Designing an antibody Fv against a cyanobacterial DUF4351 domain-containing protein

Target sequence (residues carry no prefix): MKIERKKEYREMLESLLVFRFGKLDSQLEIIIEQIMELEKRDFNRIILQLSHLSREELLARFEGEN

Starting Fv (heavy chain H: and light chain L:, each numbered sequentially): VH: EVQLLESGGGLVQPGGSLRLSCAASGISISSNGAMYWVRQAPGKGLEWIGSILSGSSSITYYADSAKGRFTISRDNSKNTLYLQMNSLRAEDTAVYYCARGFSSLYGYIELWGQGTLVTVSS VL: DIQMTQSPSSLSASVGDRVTITCQASESDEFIDVAWYQQKPGKAPKLLIYRTDRLQSGVPSRFSGSGSGTDFTLTISSLQPEDFATYYCQQEGHIFPYILTFGGGTKVEIK

Predicted starting complex, target first:
């Protein structure tokens, strides 16, 4: 169940990013990995925000995390 | 220790300009979360003025009260954040704080500077 | 844009009292988070609570935060002499990241 639910969440995220930005390039692939590590509430918040963020804003959200 | 130190405040006439500086020590202003300018008029509450995101794009956001008059920038080689204020008005009189977010994912402020006073008066 | 209405604007309390401060967001959303700051006269604000209910390192455990939707609360379980200050809530840029909104503040005074 938990592995299957995580796969479903990843597929949804990928579909939304392709819808917004056309394709998954290497920068977006890295961000997907980071988003999948978030707590569920934070994951859901990012999903809500995707319609309001430009590509550059989304990349910036994760660029300084390390 | 990690510190933010604002400078450049002072007395200025309406219509004038000032540039505020925020020198960071113990942290890099370009790598961890957004940086903010927040002001507080005498006896009043906190007002967000603007933000600059970490990373190479240096994306900025401004409050309506600041748009078109204030510009946020940074100089990574000096580890310093700036607020350029133009067309100053009496209502811009406030203590101006430089502030730092914890991470790029969340909007809370972990570290505040001491503030610098700007007085706009004829 | 989300506005934060903080109440009360001031209160008087005695050492040992339980103090509750509220902050209300203008829009309802399950994902709104709030930070709380303490500010003493002549000093910069200090973070107390982040992400609604998480205590910042070094902040005494008598401080706690709670809330969801539009209603958020800061509680001081037993007021101490050093807790007389002004407290601000802040919406953490939920829909529009890095656009911050502060409540109007609550001044806590000695009775």
């Amino acid at each position: 169940m938990k592995i299957e639910r995580k796969k479903e969440y990843r597929e949804m995220l990928e579909s939304l990013l392709v819808f917004r930005f056309g394709k998954l390039d290497s920068q977006l692939e890295i961000i997907i990995e980071q988003i999948m590590e978030l707590e569920k509430r934070d994951f859901n918040r990012i999903i809500l925000q995707l319609s309001h963020l430009s590509r550059e804003e989304l990349l910036a959200r994760f660029e300084g995390e390390n | 220790e990690v510190q933010l130190l604002e400078s450049g405040g002072g007395l200025v006439q309406p219509g004038g300009s000032l540039r505020l500086s925020c020198a960071a020590s113990g942290i890099s202003i370009s790598s961890n979360g957004a940086m903010y300018w927040v002001r507080q008029a005498p006896g009043k509450g906190l007002e967000w003025i603007g933000s600059i995101l970490s990373g190479s794009s240096s994306i900025t956001y401004y409050a309506d009260s600041a748009k078109g008059r204030f510009t946020i920038s940074r100089d990574n080689s000096k580890n310093t954040l700036y607020l350029q204020m133009n067309s100053l008005r009496a209502e811009d009189t406030a203590v101006y704080y430089c502030a730092r977010g914890f991470s790029s994912l969340y909007g809370y402020i972990e570290l505040w500077g001491q503030g610098t006073l700007v007085t706009v008066s004829s | 844009d989300i506005q934060m209405t903080q109440s009360p604007s001031s209160l008087s309390a005695s050492v040992g009292d339980r103090v509750t401060i509220t902050c209300q967001a203008s829009e309802s959303d399950e994902f709104i988070d709030v930070a709380w700051y303490q500010q003493k006269p002549g000093k910069a604000p200090k973070l107390l609570i982040y992400r609604t209910d998480r205590l910042q390192s070094g902040v005494p455990s008598r401080f706690s935060g709670s809330g969801s939707g539009t209603d958020f609360t800061l509680t001081i379980s037993s007021l101490q002499p050093e807790d007389f200050a002004t407290y601000y809530c802040q919406q953490e840029g939920h829909i529009f990241p890095y656009i911050l909104t502060f409540g109007g503040g609550t001044k806590v005074e000695i009775k």

All structures and outcomes here are predictions from a structural model, and none has been verified by experiment.

Trial 1. Replacing L:phenylalanine 31 with tyrosine, in CDR-L1, leaves computed binding about level. Both rings rest against Asn44, Arg45 and Leu48. Tyrosine adds packing and a backbone hydrogen bond with Arg41, while L:Ile95 loses its contact with Leu48, so gain and loss may cancel. The starting design remains the parent sequence.

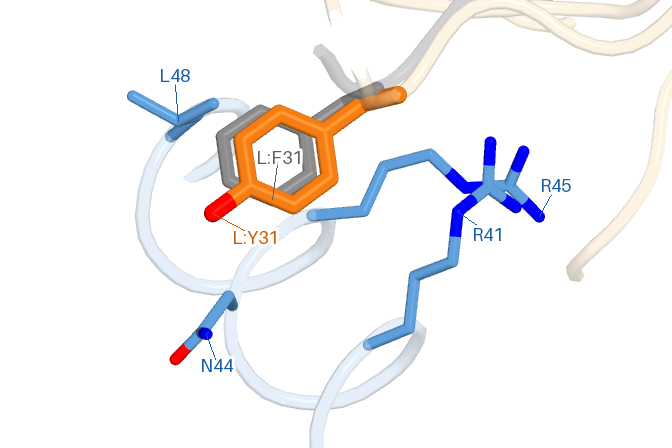
L:phenylalanine 31 to tyrosine beside Arg41, Asn44, Arg45 and Leu48, with the old side chain gray, the new one orange and target residues blue. These views use one predicted model apiece and draw its polar contacts as dashes; the text follows the consensus of the predictions, so the two can differ.

Trial 2. L:arginine 54 to lysine, in CDR-L2, makes no appreciable difference to the score. Arginine forms a salt bridge with Glu39, whereas the shorter lysine keeps the charge but finds no lasting partner. This bridge therefore seems dispensable. The replacement is not kept.

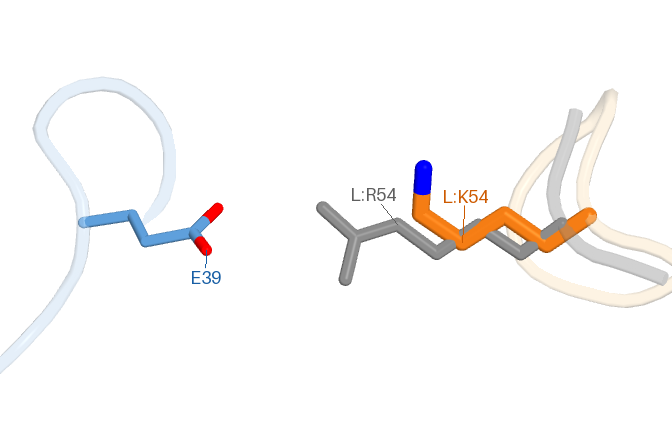
L:arginine 54 to lysine, shown with Glu39.

Trial 3. With L:phenylalanine 96 to asparagine, in CDR-L3, the modelled interface is essentially unchanged in quality. The ring lies against His52, while the small amide only grazes Glu57 and Arg61. The ring's packing apparently contributes little, and the parent sequence stands.

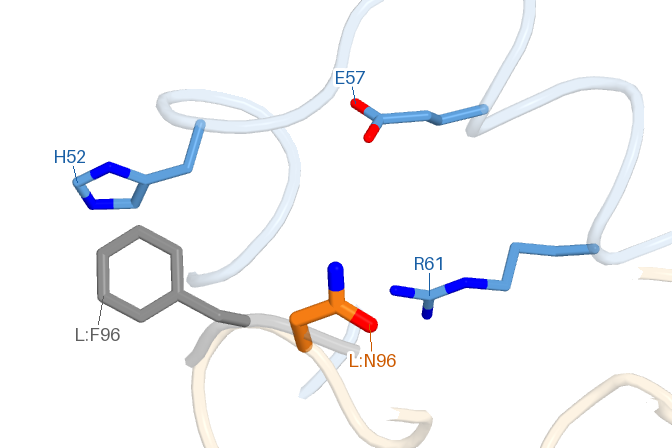
L:phenylalanine 96 to asparagine, shown with His52, Glu57 and Arg61.

Trial 4. H:isoleucine 59 to glutamate, in CDR-H2, is predicted to diminish binding sharply. Isoleucine packs against Glu56 and Glu57, and the variant cannot be placed reliably on the target. A third carboxylate beside these two would plausibly be repelled, a cost that a neutral hydrocarbon avoids. Isoleucine stays.

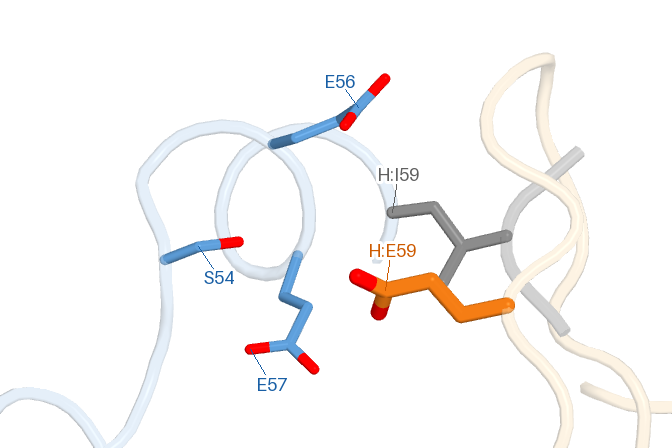
H:isoleucine 59 to glutamate, shown with Ser54, Glu56 and Glu57.

Trial 5. L:aspartate 29 to serine, in CDR-L1, is computed to be neutral. Neither side chain makes a persistent contact with the target, which probably explains why the charge can be removed without consequence. The parent sequence is unchanged.

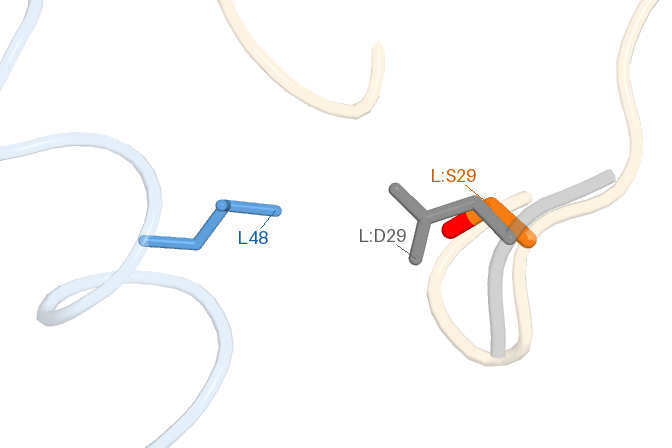
L:aspartate 29 to serine, shown with Leu48.

Trial 6. Three replacements come together: H:leucine 105 to valine in CDR-H3, with L:arginine 51 to serine and L:arginine 54 to histidine in CDR-L2. Computed binding goes down steeply. In the parent sequence, H:Leu105 packs on Phe62, both arginines pair with Glu39, and L:Arg51 also pairs with Asp42, despite lying near the like-charged Arg41. The variant has no dependable binding geometry. Shortening a hydrophobic contact and stripping positive charge from an acidic patch could each hurt, but their effects cannot be separated. All three are discarded.

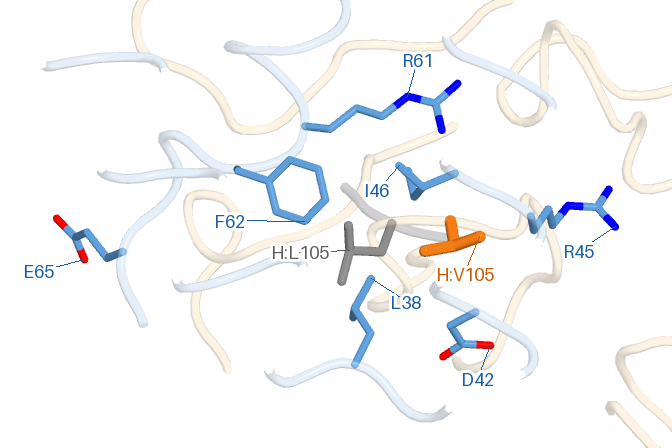
H:leucine 105 to valine, shown with Leu38, Asp42, Ile46 and Phe62.

Trial 7. H:serine 104 to methionine, in CDR-H3, together with L:glycine 93 to leucine, in CDR-L3, is inferior by the score. The serine packs against Arg61 and shares a backbone hydrogen bond with it, while the glycine has no regular target contact. The model is unsure how the variant docks. Added bulk or lost glycine flexibility might disturb the loops, though neither replacement is tested alone. Both are dropped.

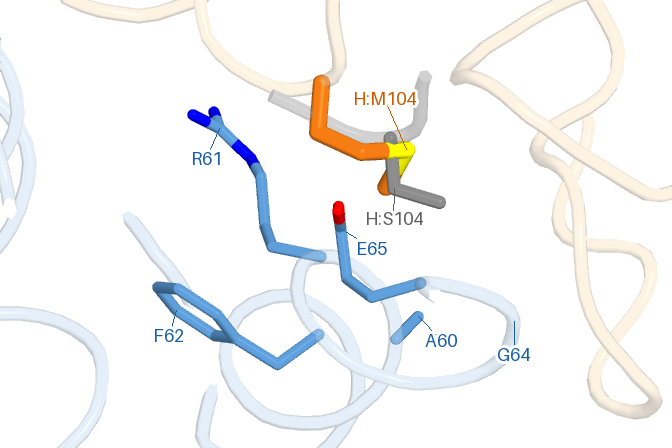
H:serine 104 to methionine, shown with Ala60, Arg61 and Phe62.

Trial 8. Pairing L:phenylalanine 31 to tyrosine with L:phenylalanine 96 to tyrosine is predicted to boost binding. L:Tyr31 makes the same contacts as in trial 1. L:Tyr96 trades packing on His52 for a hydrogen bond to its backbone and packing on Leu53; tyrosine suits such a site by offering both a ring and a hydroxyl. Since L:Tyr31 alone is neutral, the gain probably comes from L:Tyr96 or from the combination. This becomes the parent sequence.

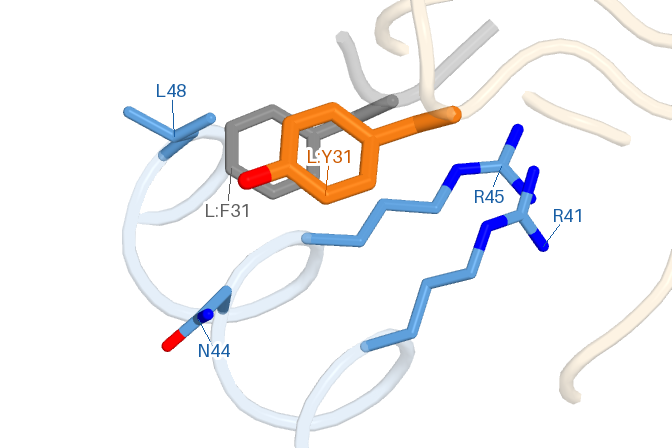
L:phenylalanine 31 to tyrosine, shown with Arg41, Asn44, Arg45 and Leu48.

Trial 9. On changing H:tyrosine 106 to phenylalanine, in CDR-H3, the modelled interface improves. The ring still packs against Asp42, but the hydrogen bond to that residue disappears. The contacts alone do not explain the gain; perhaps the bond fails to repay the cost of taking the hydroxyl out of water. Phenylalanine is carried forward.

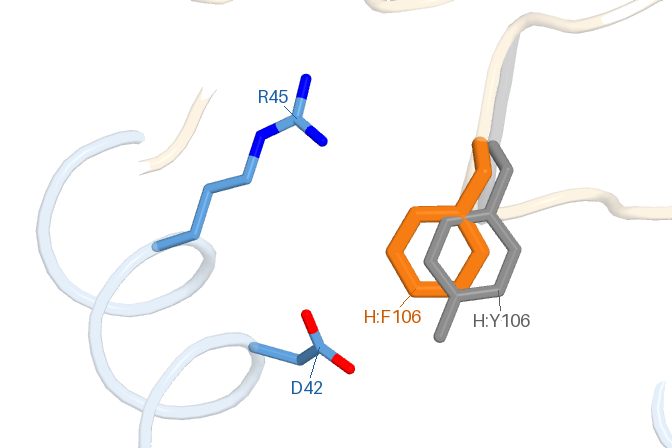
H:tyrosine 106 to phenylalanine, shown with Asp42 and Arg45.

Trial 10. L:isoleucine 32 to serine, in CDR-L1, with L:histidine 94 to glutamate, in CDR-L3, is computed to be favorable. The isoleucine only brushes Arg41 and Arg45, and serine brushes Arg41 alone. L:Glu94 retains the histidine's backbone hydrogen bond with Gln49, adds one with Arg45 and packs on Leu48. Negative charge may also suit this arginine-rich helix, although the glutamate forms no salt bridge. The credit belongs to the pair, and both enter the parent sequence.

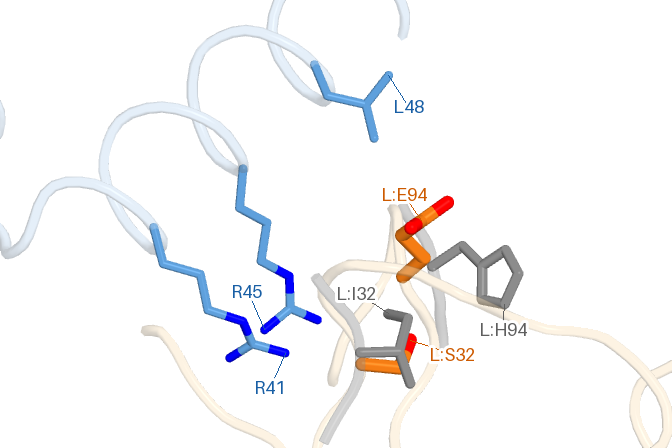
L:histidine 94 to glutamate and L:isoleucine 32 to serine, shown with Arg41, Arg45 and Leu48.

Trial 11. H:phenylalanine 102 to glycine and H:serine 104 to lysine, both in CDR-H3, leave the score much as it is. Position 102 has no stable target contact either way. The long lysine gives up serine's packing on Arg61 to reach Asn66 and hydrogen-bond with the Gly64 backbone. H:Leu105 gains contact with Leu38, while H:Asn32 loses Gly64. These exchanges seem to balance, and the pair is not adopted.

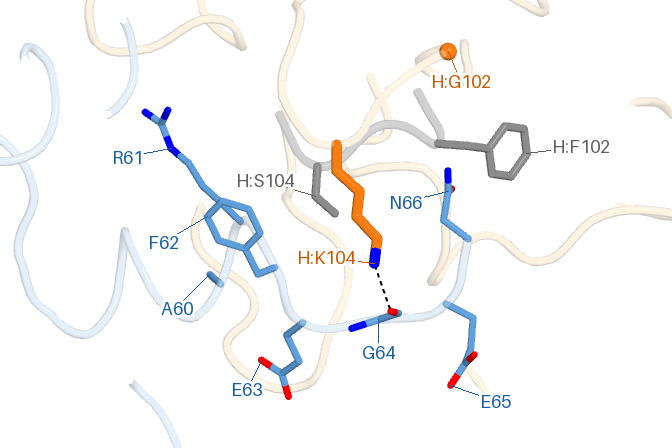
H:serine 104 to lysine and H:phenylalanine 102 to glycine, shown with Arg61, Gly64 and Asn66.

Trial 12. Combining H:asparagine 32 to glycine, in CDR-H1, with H:isoleucine 59 to tyrosine has little effect on computed binding. The asparagine's packing on Gly64 fades to a slight touch of Glu63 and Gly64. Tyrosine preserves the packing on Glu56 and Glu57 and extends it to Ala60. Set beside trial 4, this suggests that position 59 tolerates extra bulk better than negative charge. The parent sequence is retained.

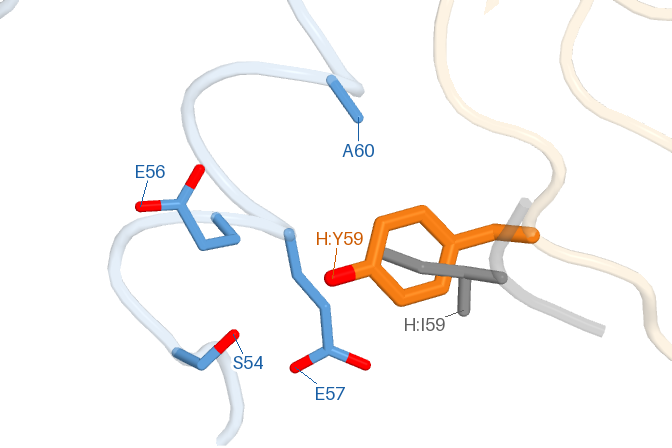
H:isoleucine 59 to tyrosine, shown with Glu56, Glu57 and Ala60.

Trial 13. The replacements are H:serine 58 to glycine in CDR-H2, H:serine 104 to lysine, and L:tyrosine 98 to serine in CDR-L3. The modelled interface deteriorates badly. Position 58 has no settled target contact before or after. Positions 104 and 98 both lose their packing on Arg61, and the lysine instead meets Phe62 and hydrogen-bonds to Gln34. H:Leu105 shifts from Phe62 to Leu38 and Ile46. H:Tyr61 gains a hydrogen bond to Glu57, but those from H:Ser56 to Glu63 and from the L:Gly93 backbone to Arg45 vanish. Such scattered changes suggest an altered seating of the Fv, and the set is rejected.

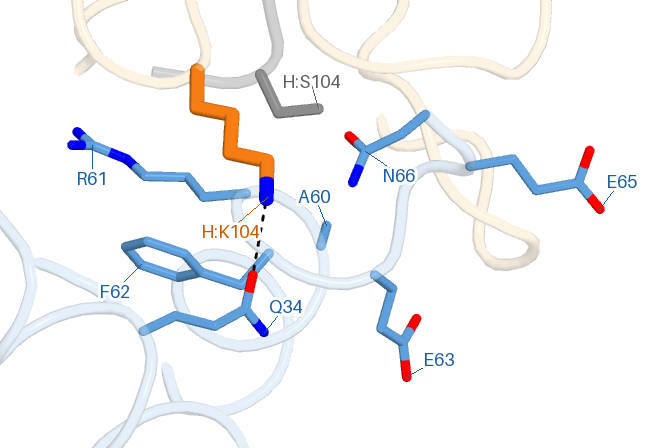
H:serine 104 to lysine, shown with Gln34, Arg61 and Phe62.

Trial 14. H:phenylalanine 102 to glycine, H:serine 104 to lysine and L:tyrosine 98 to serine give a design that is superior by the score. Neither H:Gly102 nor L:Ser98 holds a target contact, so the tyrosine's packing on Arg61 is lost. H:Lys104 packs on Arg61 and hydrogen-bonds to the Glu63 backbone. H:Leu53 gains packing on Ala60 and H:Tyr61 a hydrogen bond to Glu57, while H:Asn32 leaves Gly64. Only L:Ser98 distinguishes this design from trial 11, so the smaller residue appears to help here, perhaps by letting the heavy chain settle. Trial 13 shows that the benefit depends on the accompanying replacements. All three join the parent sequence.

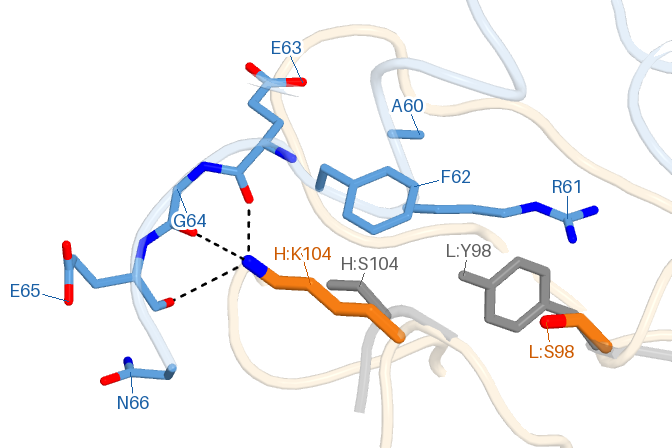
H:serine 104 to lysine and L:tyrosine 98 to serine, shown with Ala60, Arg61 and Glu63.

Trial 15. L:glutamate 94 to asparagine is computed to be unfavorable. The backbone hydrogen bonds with Arg45 and Gln49 survive, but both this residue and L:Ile95 lose their packing on Leu48. Glutamate's length, and possibly its charge near Arg45, thus seems to matter. Glutamate stays.

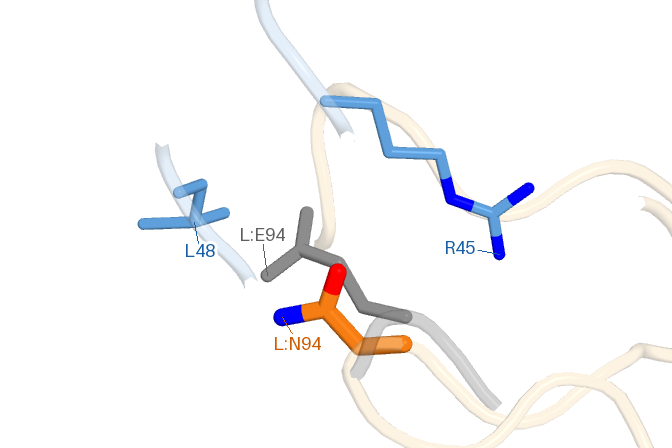
L:glutamate 94 to asparagine, shown with Arg45 and Leu48.

Trial 16. With H:isoleucine 59 to asparagine and H:phenylalanine 106 to glycine, computed binding goes down drastically. The original side chains pack on the Glu56–Glu57 pair and on Asp42, respectively, and the variant yields no trustworthy pose. Losing nonpolar surface at two sites is a likely cause, though the share of each is unknown. Neither is kept.

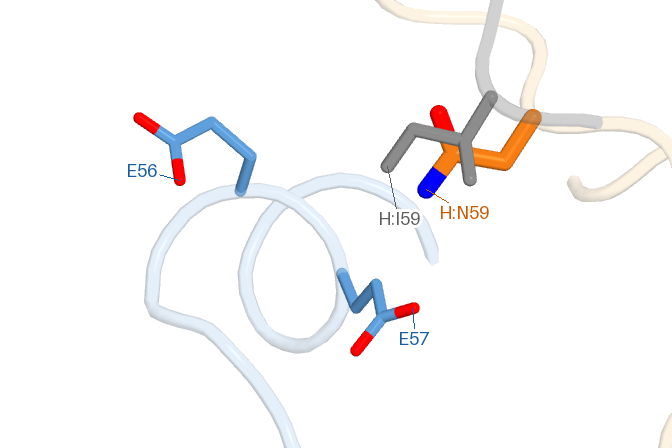
H:isoleucine 59 to asparagine, shown with Glu56 and Glu57.

Trial 17. Returning H:lysine 104 to serine is predicted to leave binding roughly unchanged. Serine still packs on Arg61 but lacks the hydrogen bond to the Glu63 backbone. That bond appears to add little, so lysine is probably not essential to the gain in trial 14. The parent sequence keeps lysine.

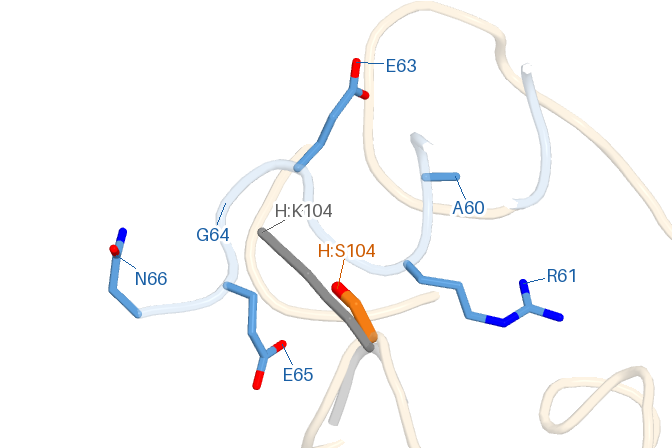
H:lysine 104 to serine, shown with Arg61 and Glu63.

The best design is that of trial 14, which scores far above the start and has a confidently predicted interface. It carries H:Gly102, H:Lys104, H:Phe106, L:Tyr31, L:Ser32, L:Glu94, L:Tyr96 and L:Ser98.

Final sequence: VH: EVQLLESGGGLVQPGGSLRLSCAASGISISSNGAMYWVRQAPGKGLEWIGSILSGSSSITYYADSAKGRFTISRDNSKNTLYLQMNSLRAEDTAVYYCARGGSKLFGYIELWGQGTLVTVSS VL: DIQMTQSPSSLSASVGDRVTITCQASESDEYSDVAWYQQKPGKAPKLLIYRTDRLQSGVPSRFSGSGSGTDFTLTISSLQPEDFATYYCQQEGEIYPSILTFGGGTKVEIK

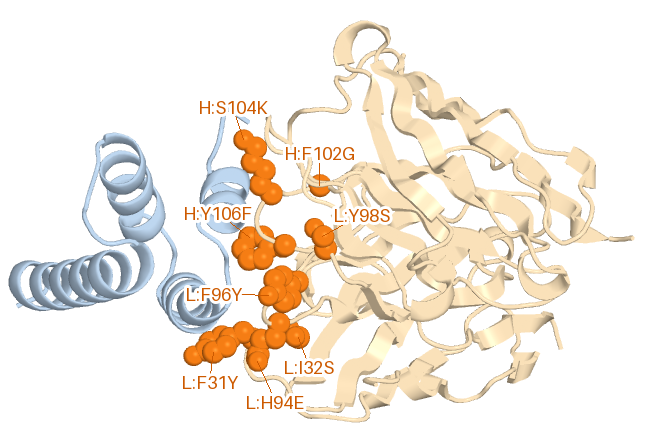
The whole final complex, with the target pale blue, the binder pale orange and side chains that differ from the start as orange spheres.

Along the target's helix from Arg41 to His52, the predictions favor an aromatic ring at L:31 and glutamate over asparagine at L:94, both packing on Leu48 alongside L:Ile95. L:Asp33 and L:Glu92 supply salt bridges to Arg41 and Arg45, although neither was varied. Beside Leu53, tyrosine is preferred at L:96, at least together with L:Tyr31. At Asp42, the model favors phenylalanine over tyrosine at H:106, with L:Arg51 providing the opposite charge.

From Glu56 to Glu63, the favored design places a sizeable uncharged side chain at H:59, a hydrogen-bonding tyrosine at framework position H:61, and leucine at H:105 against Phe62. Serine or lysine serves at H:104, and a small residue at L:98 helps in the design bearing H:Gly102. The predictions argue most directly against negative charge at H:59. They also disfavor shrinking H:59 and H:106 together, removing both CDR-L2 arginines while shortening H:105, enlarging H:104 and L:93 together, and combining H:Gly58 with H:Lys104 and L:Ser98.